# Tuning an antibody against an archaeal protein

The target is a dinitrogenase iron-molybdenum cofactor biosynthesis domain-containing protein from Archaea.

Target sequence: MIKMKIAVPTRGNRGLRDRVADTFSRAPYFTLVTVENGGITDKKVIQNKASEMNQGAGPMAARTLMDNGVDVLLSGEIGPGATSILEAFRIRIGNASKDEKVRDAVEKYLAQL

Starting antibody Fv, with each chain numbered sequentially: VH: QVQLVQSGAEVKKPGASVKVSCKASGYTFTDYLYHWVRQAPGQGLEWVGWILALVDITFYAQKFRGRVTMTRDTSISTAYMELSRLRSDDTAVYYCARSRPGSDGYYFAYWGRGTLVTVSS VL: QAVLTQPPSVSGAPGQRVTISCTGSSSNIGAGNDVHWYQQLPGTAPKLLIYGNNNRPSGVPDRFSGSKSGTSASLAITGLQAEDEADYYCQSGTDNRAGTVFGGGTQLTVL

The predicted pose of the binder on its target:
Amino acid sequence: MIKMKIAVPTRGNRGLRDRVADTFSRAPYFTLVTVENGGITDKKVIQNKASEMNQGAGPMAARTLMDNGVDVLLSGEIGPGATSILEAFRIRIGNASKDEKVRDAVEKYLAQL
Amino acid sequence: QVQLVQSGAEVKKPGASVKVSCKASGYTFTDYLYHWVRQAPGQGLEWVGWILALVDITFYAQKFRGRVTMTRDTSISTAYMELSRLRSDDTAVYYCARSRPGSDGYYFAYWGRGTLVTVSS
Amino acid sequence: QAVLTQPPSVSGAPGQRVTISCTGSSSNIGAGNDVHWYQQLPGTAPKLLIYGNNNRPSGVPDRFSGSKSGTSASLAITGLQAEDEADYYCQSGTDNRAGTVFGGGTQLTVL
């Protein structure tokens, strides 16, 4: 089993206790969760500058994840344009329900592996 | 039938730029990534980068950042690679190839025939 | 950036089995990246031979097979034929997921 970095779009900066945001591209934050050997070993919260953009939020948000070494995005609604860009960057896409806790979304994803 | 038709051979002097084209046919152009791969005479394959045709998103190998620009024109189903500040070791055949934007990684079932770019003084 | 190492050359007689190795590291093949293989005849573009470690595209004979283990991959050719004389390249991801890299290539000579 290898090291994996999972991004979750979040409404705030509270880390694993925070909640999944309504959307991917314009979520105010991404919570980045590092998983090693099936267990959470670190987390980091970053601001999503794409949330402030009138246009191009999807491409910017996807590039932000790529620049941060993200392997998997767990999110709710993602537009088809953003989906194509995430796939071009080889970021896997998994589901997370809005308002779900970050920890729960991550642990659910890991259990499905 | 899937085809990638590349522009003809180019001869350039050091310090110039070259722009190579790759015209796609037989499928929906915007569904794919377009990669450029070069091969110097007698040498192996070297990946340069890709462009996602659907949107203006690119990714370049570190060696080429600052000198390469990839663009596309969706109205004519054509991808482009421009390499600037040419030097003699840029002499190579430049191939275009497509891949799906997906989790399977980048593999290339369809290639252009290549464009020879010769850089000499 | 990770390097994929291939032997510069291999040879075999018609009908024999040969293997071509592709050695990477924990940052590329060992990180779970798939390995793809290409055949290149002189003066032509590369042709996809194996993708996703061990899948053959339509039209590739079953005497070509691929495998991956740990940080390395291997292309096997059985029942070697004269037309198999070509250059062979492996390809895999790098430590940057949006990138890819080719091995240095292997010249196969059929004796």
């Amino acid at each position: 089993m290898i090291k994996m970095k999972i991004a979750v779009p979040t409404r705030g900066n509270r880390g694993l206790r925070d909640r999944v945001a309504d959307t991917f591209s314009r979520a105010p934050y991404f919570t980045l969760v590092t998983v090693e050997n099936g267990g959470i070993t670190d987390k980091k919260v970053i601001q999503n500058k794409a949330s402030e953009m009138n246009q191009g939020a999807g491409p910017m948000a996807a590039r932000t994840l790529m620049d941060n070494g993200v392997d998997v995005l767990l999110s709710g609604e993602i537009g088809p344009g953003a989906t194509s860009i995430l796939e071009a960057f080889r970021i896997r896409i998994g589901n997370a329900s809005k308002d779900e806790k970050v920890r729960d979304a991550v642990e659910k994803y890991l259990a499905q592996l | 039938q899937v085809q990638l038709v590349q522009s003809g051979a180019e001869v350039k002097k050091p310090g110039a730029s070259v722009k190579v084209s790759c015209k796609a046919s037989g499928y929906t152009f915007t569904d794919y990534l377009y990669h450029w791969v070069r091969q110097a005479p007698g040498q192996g394959l070297e990946w340069v980068g890709w462009i996602l045709a659907l949107v203006d998103i690119t990714f370049y190998a570190q060696k080429f950042r600052g000198r390469v620009t990839m663009t596309r024109d969706t109205s004519i189903s054509t991808a482009y690679m421009e390499l600037s500040r040419l030097r003699s070791d840029d002499t190579a055949v430049y191939y275009c190839a497509r891949s799906r934007p997906g989790s399977d990684g980048y593999y290339f079932a369809y290639w252009g025939r290549g464009t020879l770019v010769t850089v000499s003084s | 950036q990770a390097v994929l190492t291939q032997p510069p050359s291999v040879s075999g007689a018609p009908g024999q089995r040969v293997t071509i190795s592709c050695t990477g590291s924990s940052s590329n093949i060992g990180a779970g990246n798939d390995v793809h293989w290409y055949q290149q005849l002189p003066g032509t573009a590369p042709k996809l031979l194996i993708y996703g470690n061990n899948n053959r595209p339509s039209g590739v004979p079953d005497r070509f097979s691929g495998s991956k283990s740990g940080t390395s991959a291997s292309l096997a050719i059985t029942g070697l034929q004269a037309e198999d004389e070509a250059d062979y390249y492996c390809q895999s991801g790098t430590d940057n997921r949006a990138g890819t890299v080719f091995g240095g290539g292997t010249q196969l000579t059929v004796l």

All structures and binding effects described here come from computer predictions of the interface, not from measurements.

## Trial 1: VH I57F and P101K

Together, VH I57F and P101K are predicted to improve binding over the starting design. In CDR-H2, the larger phenylalanine keeps isoleucine's hydrophobic contacts with target P59, I85 and F89 and also reaches R63. In CDR-H3, proline rests against target E87 and A88, whereas lysine stays beside E87 and hydrogen bonds to S84. Either gain could outweigh the lost contacts, which include that of VH L52 with target A88. This variant becomes the template, the design on which further substitutions are made.

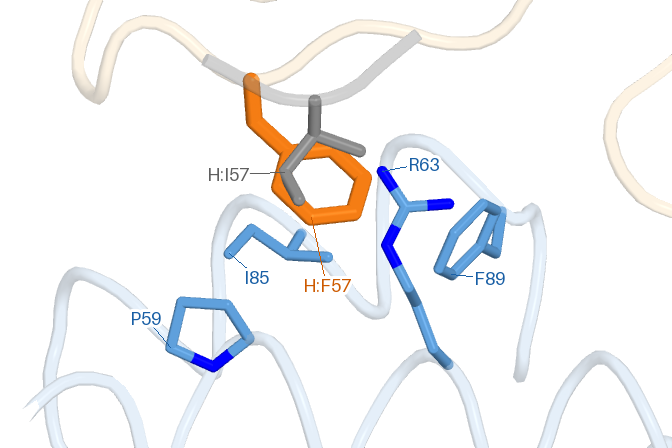
VH I57F, with the old side chain in gray, the new one in orange and target P59, R63, I85 and F89 in blue. Throughout, dashed lines are the polar contacts of just the one model drawn; the text goes by what most predictions agree on, which may be fewer bonds.

## Trial 2: VH K101Q and VL R97I

With VH K101Q and VL R97I, computed binding goes down sharply. The variant cannot be placed reliably on the target, so its contacts are unknown. In the template, VL R97 of CDR-L3 forms a salt bridge with target D71 and hydrogen bonds to the backbone of V70 and R90. An isoleucine side chain can do neither, a plausible cause, although glutamine also removes the charge beside target E87. The template stays.

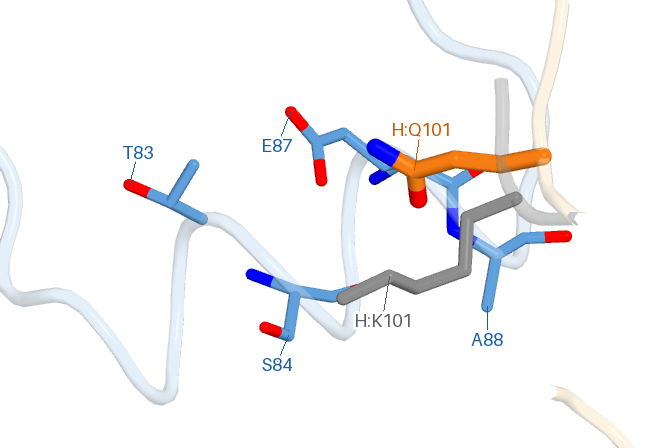
VH K101Q overlaid on the earlier design's pose, with target T83, S84, E87 and A88.

## Trial 3: VH S103P and D104F, VL R97K

Combining VH S103P and D104F with VL R97K makes predicted binding weaker. Lysine preserves the salt bridge to target D71 but gives up arginine's wider contacts, including those with V70, F89 and I91. CDR-H3 seems to offer little in return: the proline only grazes target E87 and R90, and the phenylalanine finds no lasting partner. None of these substitutions is kept.

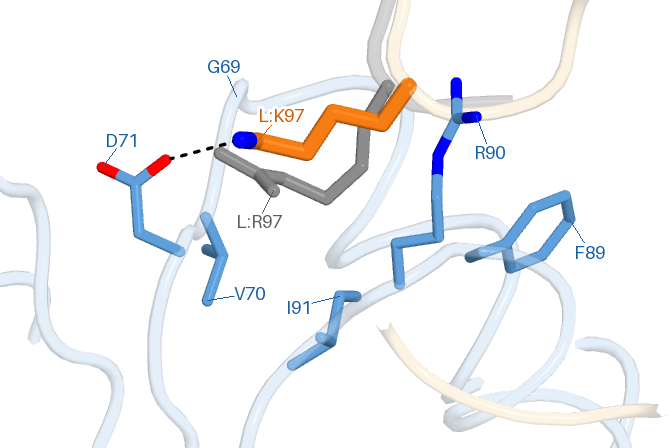
VL R97K beside target G69, V70, D71, F89, R90 and I91.

## Trial 4: VH F59Y and Y106F

The pairing of VH F59Y and Y106F is strongly disfavored by the calculation. Either ring at VH 59 lies against target M66. At VH 106, removing the hydroxyl eliminates a hydrogen bond to the backbone of target A88, and the contact with R90 goes too. VL R97 also loses its backbone hydrogen bond to target R90. This points to VH Y106F as the likelier cause, and the template is unchanged.

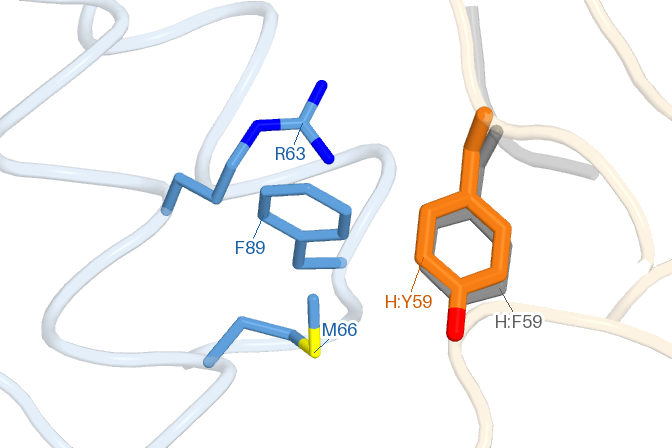
VH F59Y with target R63, M66 and F89.

## Trial 5: VH F57I and VL R97W

Predicted binding is far weaker with VH F57I and VL R97W. The modelled complex is too uncertain to reveal new contacts. Returning to isoleucine shrinks the side chain facing target P59, I85 and F89, while tryptophan puts a bulky, neutral ring where arginine pairs with target D71. Both may contribute, and both are dropped.

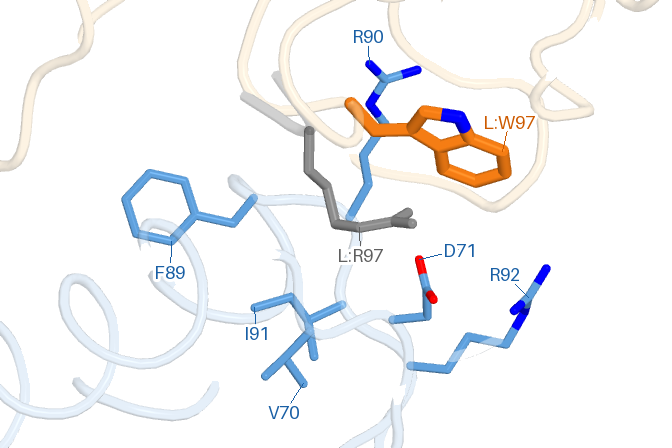
VL R97W overlaid on the earlier design's pose, with target V70, D71, F89, R90, I91 and R92.

## Trial 6: VH V55F and K101Y

VH V55F and K101Y are predicted to impair binding severely. No dependable binding geometry emerges. In the template, the small valine touches target I85 and the lysine hydrogen bonds to S84, so aromatic rings here may crowd the helix carrying those residues. The template stands.

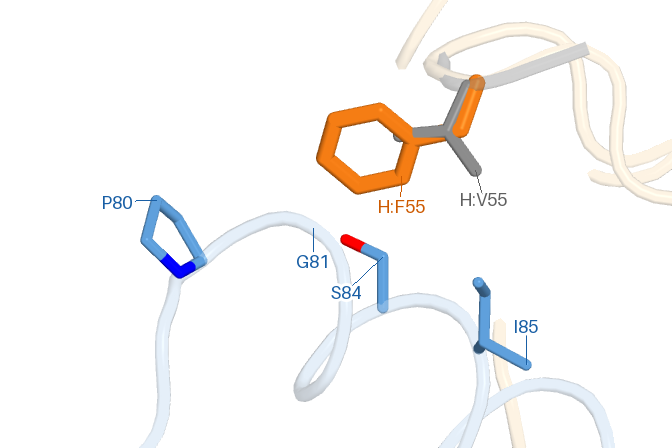
VH V55F overlaid on the earlier design's pose, with target P80, G81, S84 and I85.

## Trial 7: VH W50L and F59L, VL G99D

When VH W50L and F59L join VL G99D, computed binding goes down steeply. The variant's placement is uncertain, leaving only the old contacts as clues. Leucines may be too small to replace VH W50 against target A88 and F89, and VH F59 against target M66. Aspartate could also disturb the backbone hydrogen bond from VL G99 to target R90. All are discarded.

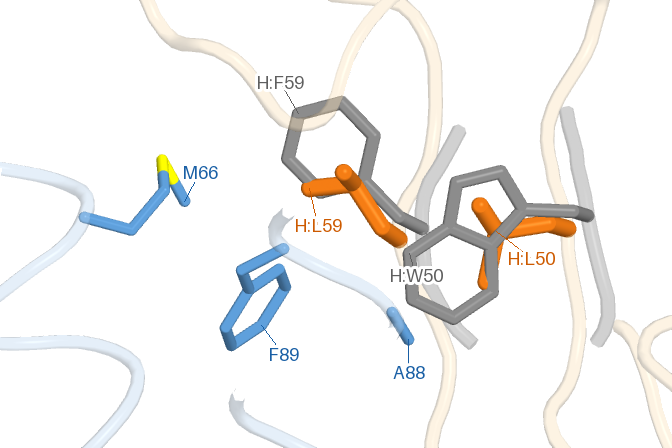
VH F59L and W50L with target M66, A88 and F89.

## Trial 8: VH G102D and VL R97P

The calculation heavily disfavors VH G102D with VL R97P. It gives no trustworthy structure of the complex. The template's VH G102 makes a backbone-to-backbone hydrogen bond with target E87, so aspartate might bring like charges together. Proline cannot form the salt bridge to target D71 and may distort CDR-L3. Neither substitution carries forward.

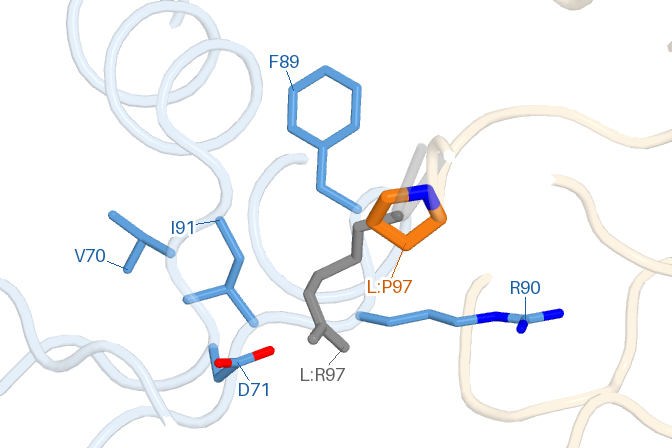
VL R97P with target V70, D71, F89, R90 and I91.

## Trial 9: VH L54H and VL N96S

With VH L54H and VL N96S, predicted binding is stronger. Leucine in CDR-H2 only brushes target S84, but histidine's polar ring settles against it and forms a hydrogen bond. Nearby, VH L52 regains target A88 while VH F57 loses target R63. VL 96 remains at the fringe of target M66 and R90, making histidine the more likely contributor. This variant is the new template.

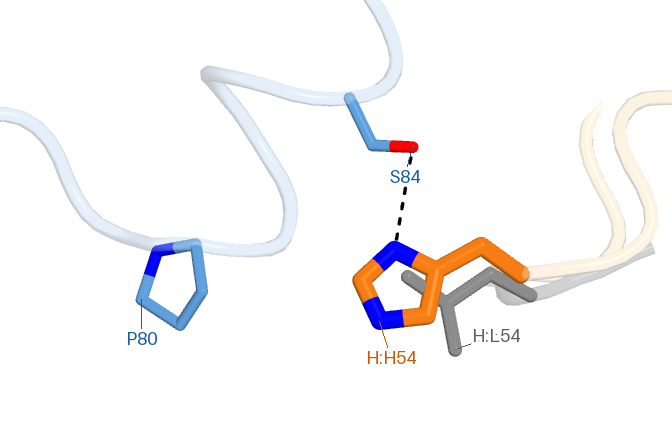
VH L54H with target P80 and S84.

## Trial 10: VH G105T and VL R97K

VH G105T and VL R97K are predicted to impair binding. Threonine, like glycine, hardly engages target R90. Lysine holds the salt bridge to target D71 and lies against G69 and V70, but loses arginine's side-chain hydrogen bonds to the target backbone and its contacts with M66, F89 and I91. That loss appears to go uncompensated, and the template is retained.

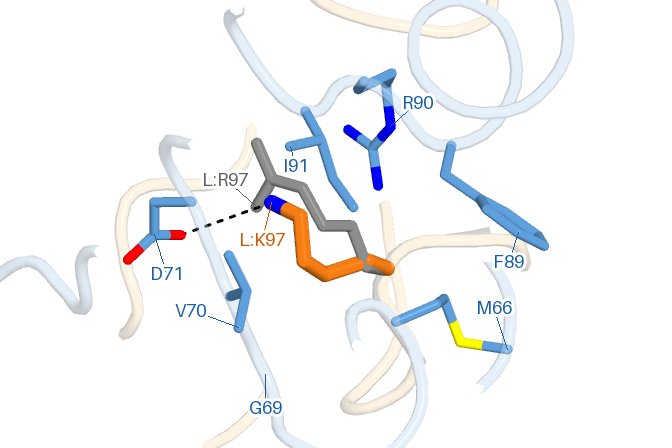
VL R97K among target M66, G69, V70, D71, F89, R90 and I91.

## Trial 11: VH K101P and G105P

Computed binding goes down with VH K101P and G105P. The prolines touch target S84 and A88, respectively, but lysine's hydrogen bond to S84 is gone. VH L52, H54 and V55 also lose contacts along the same target helix. Despite some gains elsewhere, a stiffer CDR-H3 may shift how the antibody sits. Neither proline is adopted.

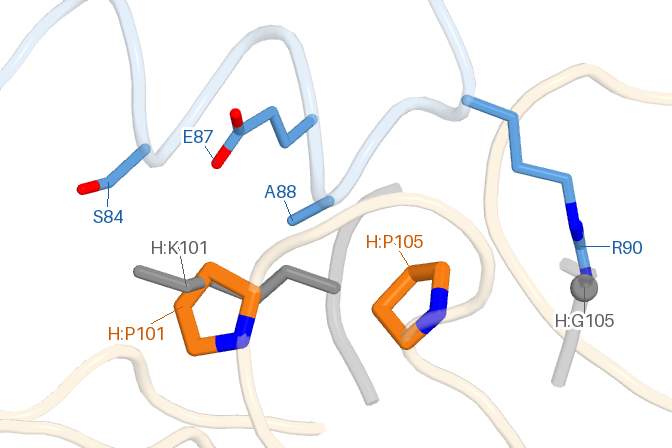
VH K101P and G105P with target S84, E87, A88 and R90.

## Trial 12: VH S103P and Y106Q, VL R97K

The combination of VH S103P and Y106Q with VL R97K is favored by the calculation. Proline nestles against target R90 and R92, which serine only skims. Glutamine keeps tyrosine's hydrogen bond to the backbone of target A88 and adds one to R90. The unchanged VH D104 gains a salt bridge with target R92, while VL K97 retains the one with target D71 but loses much of arginine's reach.

Trial 3 shares the proline and lysine, but uses an earlier template, keeps VH Y106 and removes VH D104. The contrast suggests that glutamine and aspartate matter here, without isolating either. This variant becomes the template.

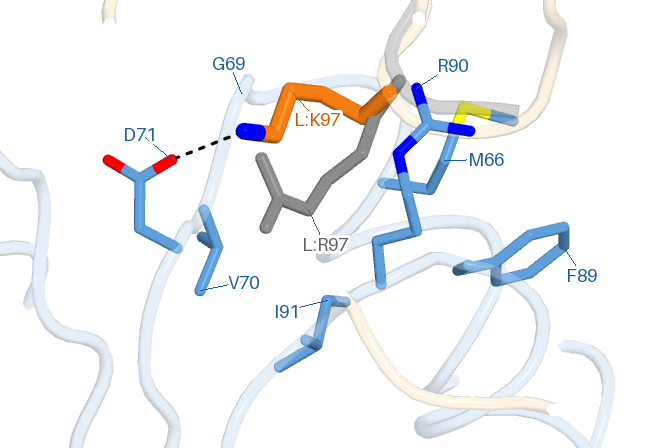
VL R97K with target M66, G69, V70, D71, F89, R90 and I91.

## Trial 13: VH P103L and Q106H, VL G99Y

Predicted binding is weaker after VH P103L and Q106H with VL G99Y. Leucine still meets target R90 and R92, and histidine still bonds to the backbone of A88. However, VH 106 and VL 99 both lose their hydrogen bonds to target R90, and the salt bridge between VH D104 and target R92 disappears. The thinner polar network probably accounts for the decline. The template stays.

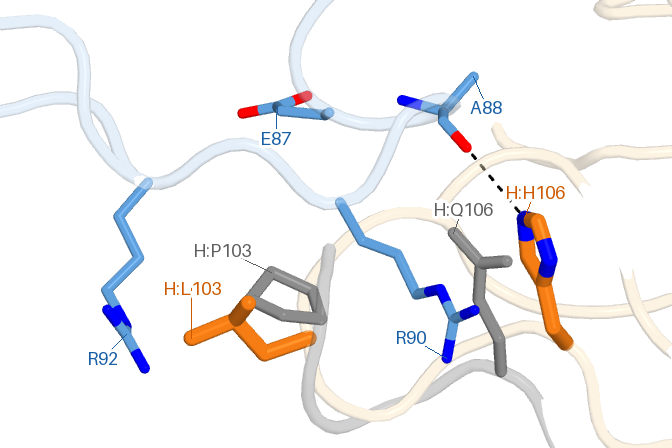
VH Q106H and P103L with target E87, A88, R90 and R92.

## Trial 14: VL K97R and G99L

VL K97R and G99L together are disfavored by the calculation. Arginine keeps the salt bridge to target D71, trades G69 for M66 and adds a hydrogen bond to the R90 backbone. Leucine preserves glycine's backbone bond to target R90. These local contacts do not explain the result, though VH H54 fits less closely against target S84 and VL A98 loses target M66. Neither substitution is kept.

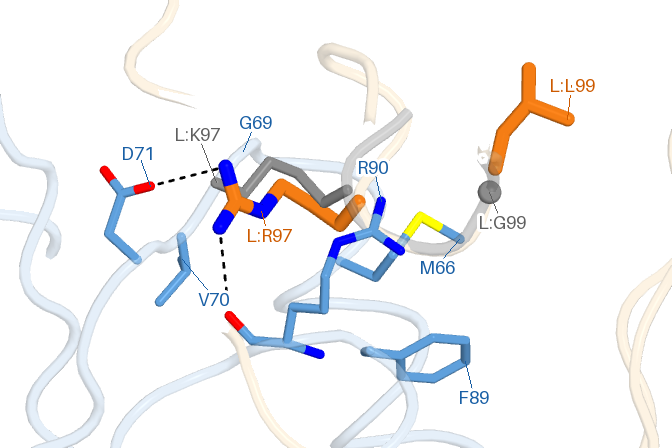
VL K97R and G99L with target M66, G69, V70, D71, F89 and R90.

## What this target wants from a binder

The best design comes from trial 12, with predicted binding far stronger than at the start. It carries VH L54H, I57F, P101K, S103P and Y106Q, plus VL N96S and R97K.

Final sequence: VH: QVQLVQSGAEVKKPGASVKVSCKASGYTFTDYLYHWVRQAPGQGLEWVGWILAHVDFTFYAQKFRGRVTMTRDTSISTAYMELSRLRSDDTAVYYCARSRKGPDGQYFAYWGRGTLVTVSS VL: QAVLTQPPSVSGAPGQRVTISCTGSSSNIGAGNDVHWYQQLPGTAPKLLIYGNNNRPSGVPDRFSGSKSGTSASLAITGLQAEDEADYYCQSGTDSKAGTVFGGGTQLTVL

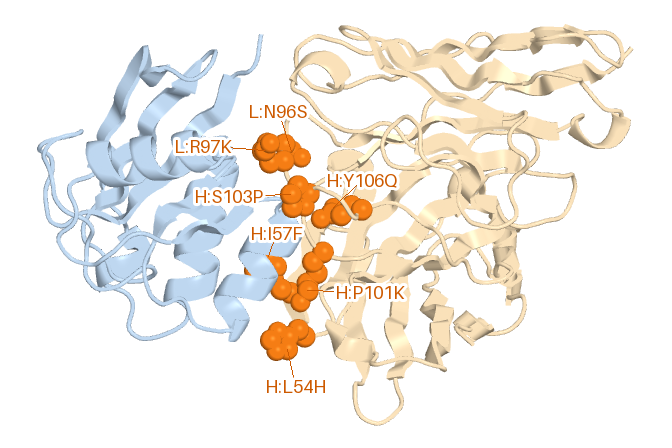
The whole final complex, with the target in pale blue, the antibody in pale orange and side chains that differ from the start as orange spheres.

The predictions favor hydrophobic cover for target P59, I85, A88 and F89, supplied by aromatic VH W50 and F57 alongside the smaller VH L33, L52 and V55. Beside this patch they favor hydrogen bond donors: VH H54 and K101 engage target S84, and the lysine also pairs with target E87.

Around target R90, the preferred arrangement has glutamine at VH 106 bonding to target A88 and R90, proline at VH 103, and an acidic VH D104 facing target R92. VL 97 appears to need a positive charge opposite target D71, with both arginine and lysine occurring in favored designs.

Since the substitutions come in groups, individual preferences remain inferences. Within that limit, the predictions favor keeping the glycines at VH 102 and VL 99, whose backbones bond to the target. They argue against a neutral residue at VL 97, large rings at VH 55 and 101, smaller side chains at VH 50 and 59, and a side chain at VH 106 that cannot donate a hydrogen bond.